Editing a nanobody against an anti-sigma factor antagonist

The nanobody covered a largely helical surface on its target, an anti-sigma factor antagonist from Eubacteriales. There, valine and leucine side chains lay beside several acidic residues, while nearby loops offered a phenylalanine and more negative charge. Every structure and outcome described here was computed, and none was measured.

Target sequence: MLELQTIVKGTDRMIELIGELDIATVDKFKTSVEEARQGATALILNMEKLSFVDSTGVGGLLNVIKSLKNDNIDVKIRNLSAEVYEVFDLLGLPMLLGREVFEQRE

Starting nanobody: EVQLVESGGGLVQAGESLRLSCAASGSISSAQFLGWYRQPPGKQREGVAAITSDGRLYYAESVKGRFAISKANAKNTVYLQMNSLRPEDTAVYYCKVYIGSRVYWGQGTQVTVSS

Co-folded model of the target and the binder:
Amino acid sequence: MLELQTIVKGTDRMIELIGELDIATVDKFKTSVEEARQGATALILNMEKLSFVDSTGVGGLLNVIKSLKNDNIDVKIRNLSAEVYEVFDLLGLPMLLGREVFEQRE
Amino acid sequence: EVQLVESGGGLVQAGESLRLSCAASGSISSAQFLGWYRQPPGKQREGVAAITSDGRLYYAESVKGRFAISKANAKNTVYLQMNSLRPEDTAVYYCKVYIGSRVYWGQGTQVTVSS
């Protein structure tokens, strides 16, 4: 299950991801980002409450972030737990996206 | 504080199997992440397989279906079963453990797969 909450401030967006990003939820995530990106110059994915990802969820995240960057939207991932970061690292996400996408975590 | 020693590497022919072991000097039962990485000749180190604290398994696409990660908490050991080996699997294999807010790496074991 994935719950998404979007906060809009001018051209800034923050999407809070709550729960699991996986094969069952990745389409809901993509739809929420597509709605939130309208009119945005910056988008923050707050992953404080993201508890799990699978490889399909990581793939969907990769595609979404690359699409946002292609449209010159500044995208950041914030508050990612160390355990979930290690999964991202195993799957190569920081290398593919650039480490600058990841705030507050090394 | 935790030391990791890999073993089980060697020279094998394509299509053969190897089993790698990573022995930890302390308990791994509370580790948040247990994983295998590899560094092919002249390339950056890359992820291979992992177990997270909830027991879920992760694999790089290039090894899915051929490699299997497992652990034996009672022996403080992480394993990597490597089947249907290919020359491109040639690399130094490292285990990685994230526990107690720290990352630990082993020194690596060489796997060489000849055609």

Numbering runs sequentially along each chain, without an antibody scheme. Each design was made from, and compared with, the baseline, meaning the best design so far.

The first design changed aspartate 54 to tyrosine and arginine 56 to phenylalanine in CDR2, the nanobody's second binding loop. It was expected to be a far weaker binder. Asp54 had sat unfavorably near the target's Glu83, while Arg56 had formed a salt bridge with target Glu20 and rested against target Phe52. No reliable pose emerged, so blaming the lost salt bridge is an inference.

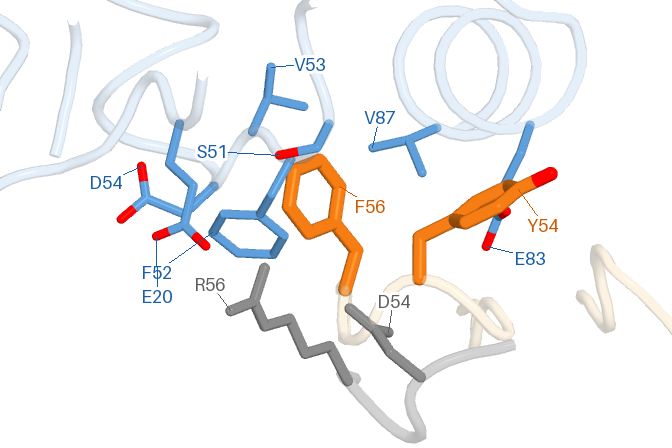
Aspartate 54 to tyrosine and arginine 56 to phenylalanine, laid onto the baseline pose, with old side chains gray, new ones orange and target residues, including Glu20, Phe52 and Glu83, blue. Dashes in these pictures mark polar contacts in a single prediction; the text goes by what most predictions agree on, which may be fewer bonds.

Editing alanine 50 to tyrosine and arginine 56 to threonine, both in CDR2, was also expected to give a far weaker binder. The complex could not be modelled with confidence. Tyrosine may have been too bulky where Ala50 had met the target's Leu90, and threonine could not replace arginine's charge.

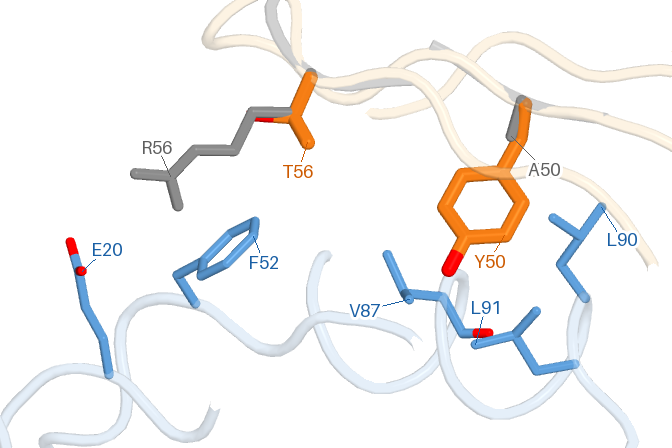
Alanine 50 to tyrosine and arginine 56 to threonine, laid onto the baseline pose near target Glu20, Phe52 and Leu90.

With phenylalanine 33 to methionine in CDR1 and threonine 52 to histidine in CDR2, a weaker binder was expected. Met33 kept contact with the target's Glu86 but traded its Leu90 for Val87. His52 hydrogen-bonded to target Glu83, while the nanobody's Ser53 stopped doing so.

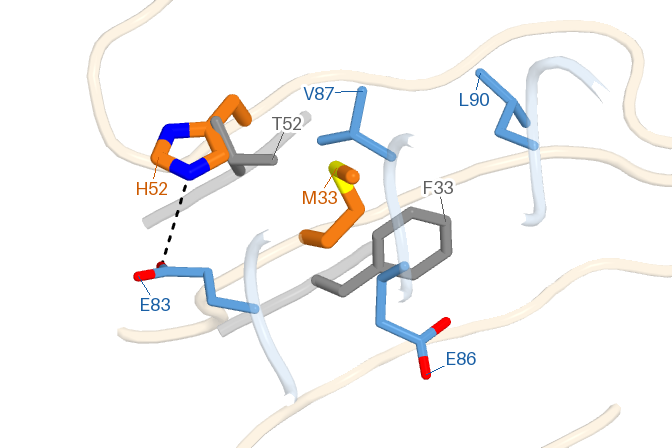
Phenylalanine 33 to methionine and threonine 52 to histidine, beside target Glu83, Glu86, Val87 and Leu90.

Serine 53 to isoleucine in CDR2, with tyrosine 98 to phenylalanine in CDR3, left predicted binding about the same, so the baseline stayed. Ile53 gave up the hydrogen bonds to target Glu83, while Phe98 extended its contact from the target's Ala82 to Glu83 and Glu86. Gains and losses may have cancelled.

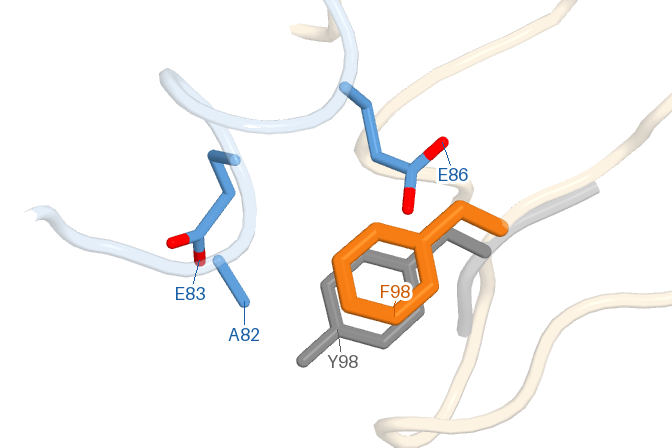
Tyrosine 98 to phenylalanine, beside target Ala82, Glu83 and Glu86.

The next design combined serine 53 to arginine and tyrosine 58 to valine in CDR2. It was expected to be a stronger binder and became the baseline. Arg53 replaced serine's hydrogen bonds to target Glu83 with a salt bridge. Val58 lost a hydrogen bond to the backbone of target Val53, but kept the target's Phe52 and Val87 and added Leu90 and Leu91. Either charge pairing or broader hydrophobic contact could have helped.

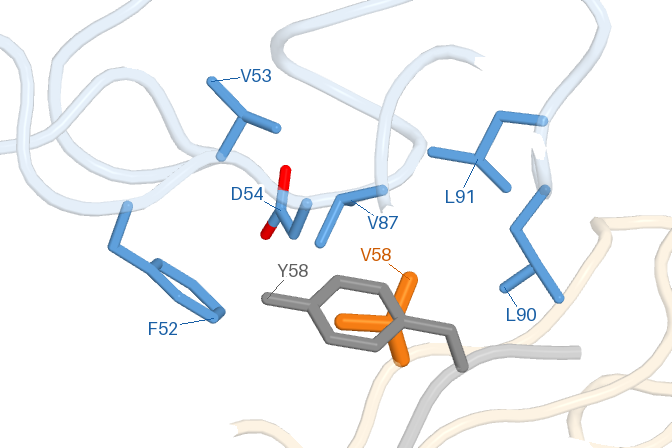
Tyrosine 58 to valine, among target Phe52, Val87, Leu90 and Leu91.

Phenylalanine 33 to proline, together with alanine 50 to valine, was expected to make a far weaker binder. Both original residues had touched the target's Leu90, with Phe33 also covering its Glu86 and Val87. The new placement was uncertain; removing the ring or constraining the backbone with proline may have spoiled the fit.

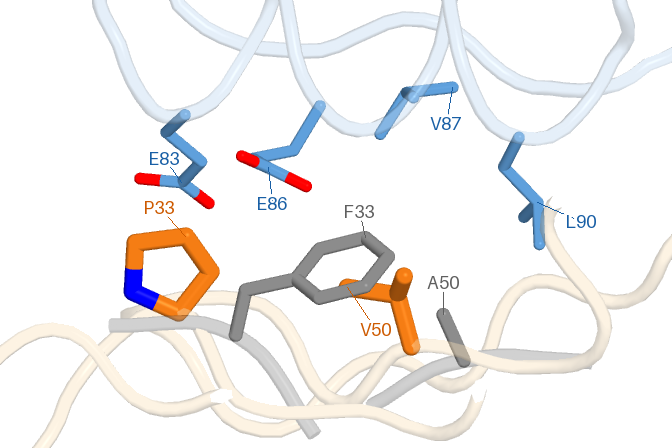
Phenylalanine 33 to proline and alanine 50 to valine, near target Glu86, Val87 and Leu90.

In CDR1, glutamine 32 to glutamate was paired with phenylalanine 33 to serine. A far weaker binder was expected, and no dependable pose was found. Gln32 had lain against target Glu83, so glutamate plausibly brought repulsion, while serine offered little in place of the aromatic ring.

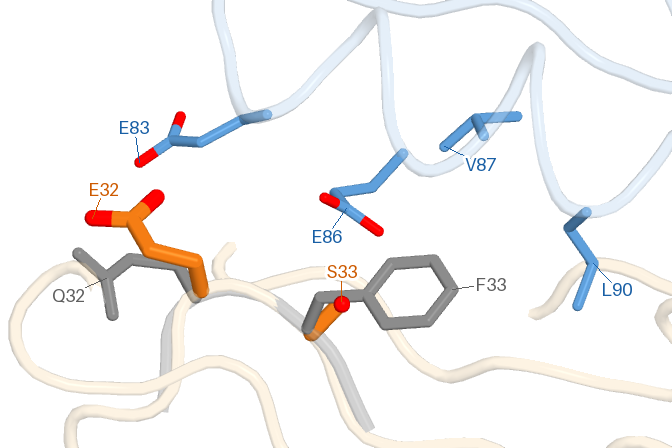
Glutamine 32 to glutamate and phenylalanine 33 to serine, laid onto the baseline pose near target Glu83, Glu86 and Leu90.

A design carrying arginine 56 to serine and, in CDR3, lysine 96 to arginine was expected to be a far weaker binder. Arg56 had paired with the target's Glu20, and Lys96 with its Glu86 and Asp89. Serine removed one charge and arginine reshaped the other, but without a trustworthy pose the cause remained open.

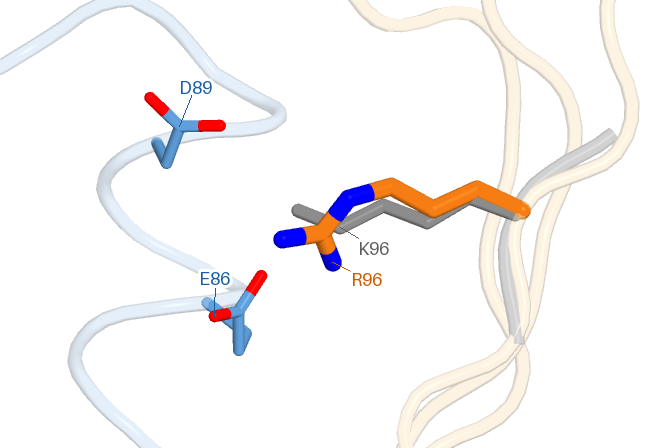
Lysine 96 to arginine, laid onto the baseline pose beside target Glu86 and Asp89.

After arginine 56 to asparagine and tyrosine 59 to leucine in CDR2, the expectation was a far weaker binder. Asn56 still touched target Phe52 but had no salt bridge to target Glu20. Position 59 only grazed the target's Ser55 and Leu91 either way, making the missing charge the likelier explanation.

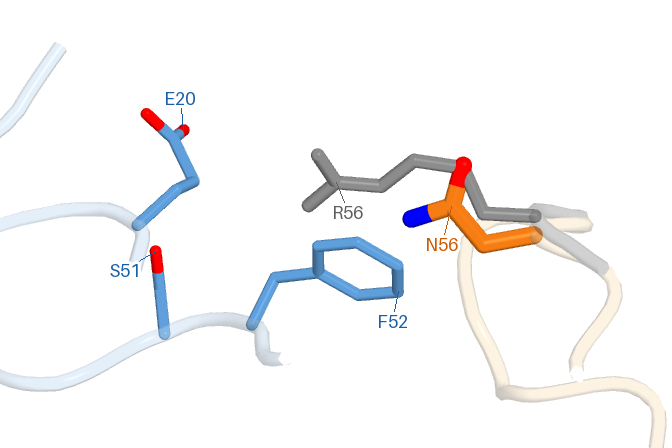
Arginine 56 to asparagine, near target Glu20, Ser51 and Phe52.

Threonine 52 to tyrosine and tyrosine 98 to leucine were expected to yield a stronger binder, and both were carried forward. Thr52 had touched only the target's Phe52; tyrosine also reached its Glu83 and Val87 and hydrogen-bonded to its Val53 backbone. Leu98 kept target Ala82 but left Glu86. The framework's Tyr37 gained a hydrogen bond to the backbone of target Leu90. Together these gains apparently outweighed the losses, which included the salt bridge from nanobody Arg53.

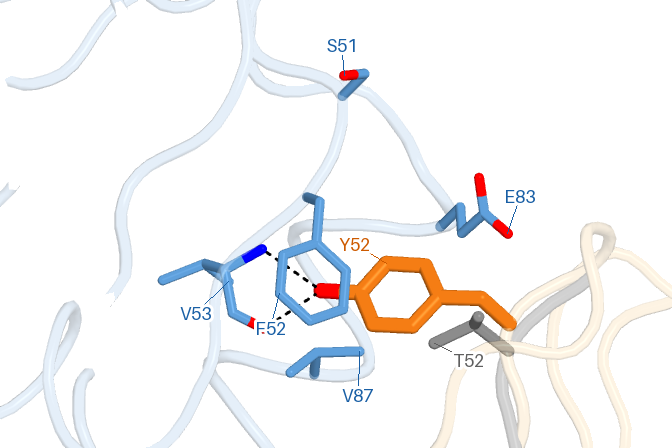
Threonine 52 to tyrosine, among target Phe52, Val53, Glu83 and Val87.

Changing glutamine 32 to lysine and valine 58 back to tyrosine was expected to produce a weaker binder. Lys32 touched target Glu83 without a salt bridge. Tyr58 regained its hydrogen bond to the target's Val53 backbone as nanobody Tyr52 lost its own, suggesting that the tyrosines competed. Framework hydrogen bonds from Gly47 to target Leu90 and from Glu61 to target Ser55 also disappeared.

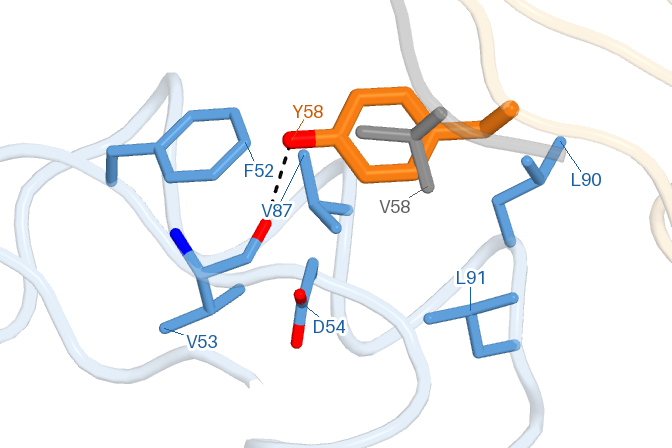
Valine 58 to tyrosine, near target Phe52, Val53, Val87 and Leu90.

With aspartate 54 to serine in CDR2 and isoleucine 99 to leucine in CDR3, the nanobody was expected to be a stronger binder, and it became the baseline. Neither position had made steady contact; afterwards Ser54 merely brushed target Glu83, and nanobody Val58 gained contact with target Asp54. The contacts explained little, though removing negative charge near an acidic surface may have helped.

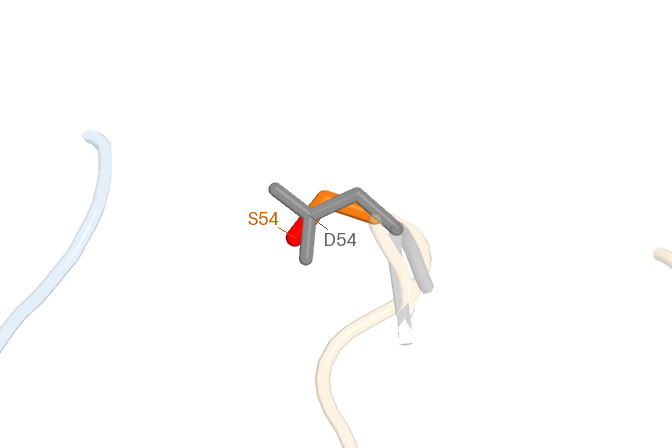
Aspartate 54 to serine, with no target residue close enough to draw.

Next came tyrosine 52 to methionine and leucine 98 to isoleucine, expected to give a far weaker binder. Met52 touched the same side chains but, lacking a hydroxyl, lost the hydrogen bond to target Val53. Ile98 shifted from the target's Ala82 to Glu86, and nanobody Tyr37 lost its hydrogen bonds to target Asp89 and Leu90. Packing alone seemed insufficient.

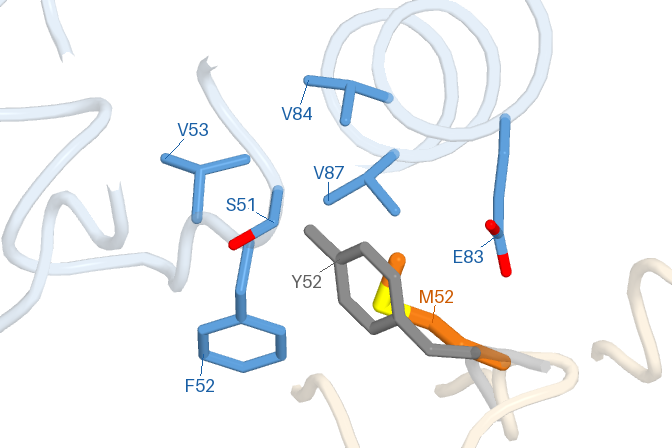
Tyrosine 52 to methionine, among target Phe52, Val53, Glu83 and Val87.

For arginine 56 to histidine with leucine 98 to arginine, a weaker binder was expected. His56 stayed against target Phe52 but lost the salt bridge to target Glu20. Arg98 left the target's Ala82 for a salt bridge with its Glu86, which apparently did not compensate.

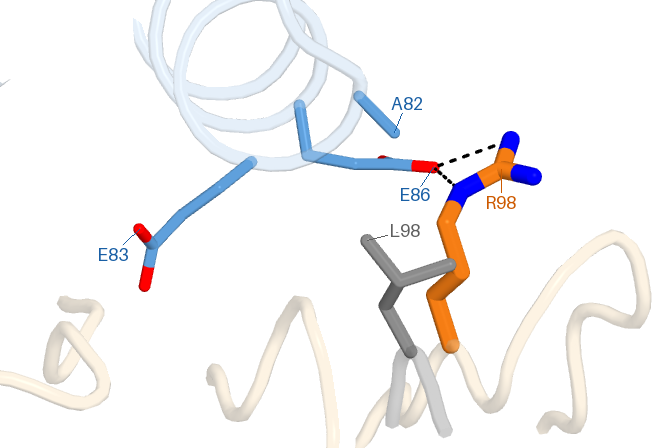
Leucine 98 to arginine, beside target Ala82, Glu83 and Glu86.

Arginine 56 to lysine, combined with valine 103 to alanine in CDR3, was expected to make a weaker binder. Lys56 preserved the contacts with target Glu20 and Phe52, salt bridge included, and Ala103 lost only a glancing contact with target Glu86. Elsewhere, nanobody Tyr37 lost its hydrogen bonds and Ala50 left target Leu90, perhaps reflecting a shift in seating.

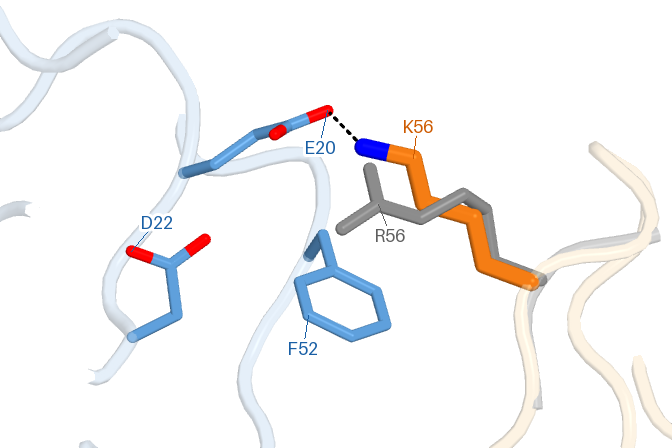
Arginine 56 to lysine, near target Glu20, Asp22 and Phe52.

The CDR2 design with leucine 57 to isoleucine and valine 58 to leucine was expected to be a far weaker binder. Position 57 lost its faint contact with target Phe52. Leu58 exchanged the target's Val87 and Leu91 for Leu90, while nanobody Phe33 left target Val87 and Glu61 left target Ser55. The longer side chain may have fitted poorly.

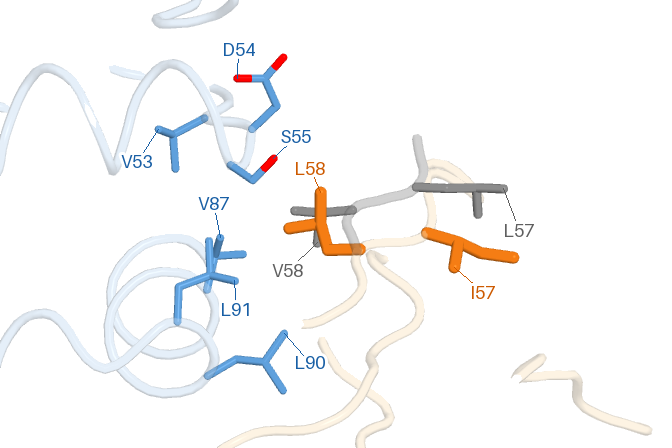
Leucine 57 to isoleucine and valine 58 to leucine, near target Asp54, Val87, Leu90 and Leu91.

Editing glutamine 32 to asparagine and phenylalanine 33 to tryptophan was expected to give a weaker binder. Position 32 still only skimmed target Glu83, while Trp33 kept the target's Glu86, Val87 and Leu90 and added Glu83. These contacts did not explain the decline.

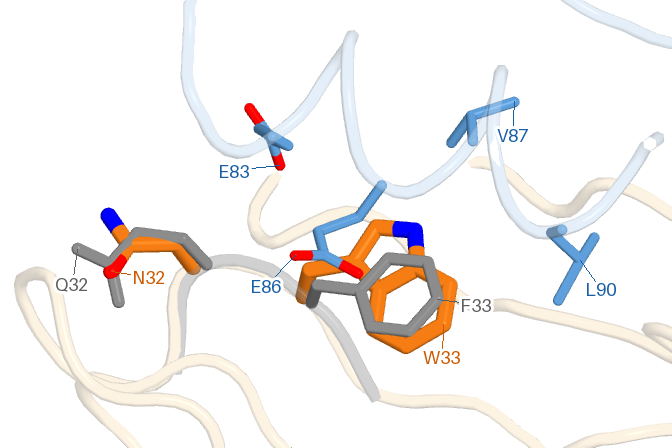
Glutamine 32 to asparagine and phenylalanine 33 to tryptophan, beside target Glu83, Glu86, Val87 and Leu90.

The best design overall carried Tyr52, Arg53, Ser54, Val58, Leu98 and Leu99. It was expected to be a far stronger binder than the starting nanobody, and its interface was modelled with confidence.

Final nanobody: EVQLVESGGGLVQAGESLRLSCAASGSISSAQFLGWYRQPPGKQREGVAAIYRSGRLVYAESVKGRFAISKANAKNTVYLQMNSLRPEDTAVYYCKVLLGSRVYWGQGTQVTVSS

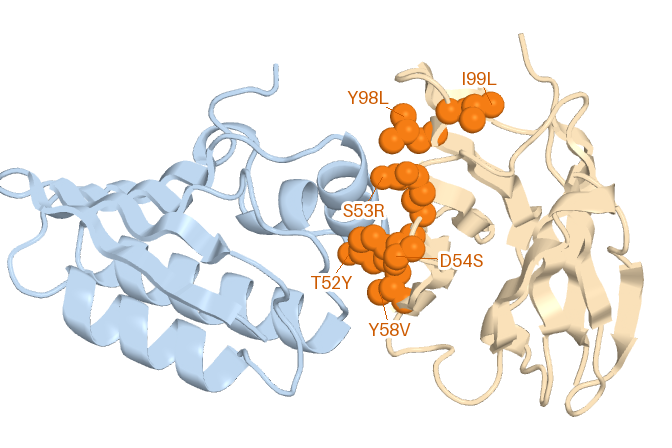
The final complex, with the target pale blue, the nanobody pale orange and side chains that differ from the start as orange spheres.

The predictions favored a close fit over the target's Phe52, Val87, Leu90 and Leu91. On the nanobody, that meant phenylalanine at 33, a small alanine at 50, a compact valine at 58, and a tyrosine at 52 that also bonded to the target's backbone. Around this core, Arg56 paired with target Glu20, Lys96 paired with target Glu86 and Asp89, and Leu98 covered target Ala82. Framework Tyr37, Gly47 and Glu61 supplied hydrogen bonds worth preserving.

Because edits came in pairs, each position's preference remains an inference. Still, every design replacing the nanobody's Phe33 or Arg56 was predicted to bind more weakly, even with tryptophan or lysine, respectively. The predictions also argued against larger side chains at 50 and 58, exchanging Tyr52 for methionine, and placing negative charge near the target's Glu83.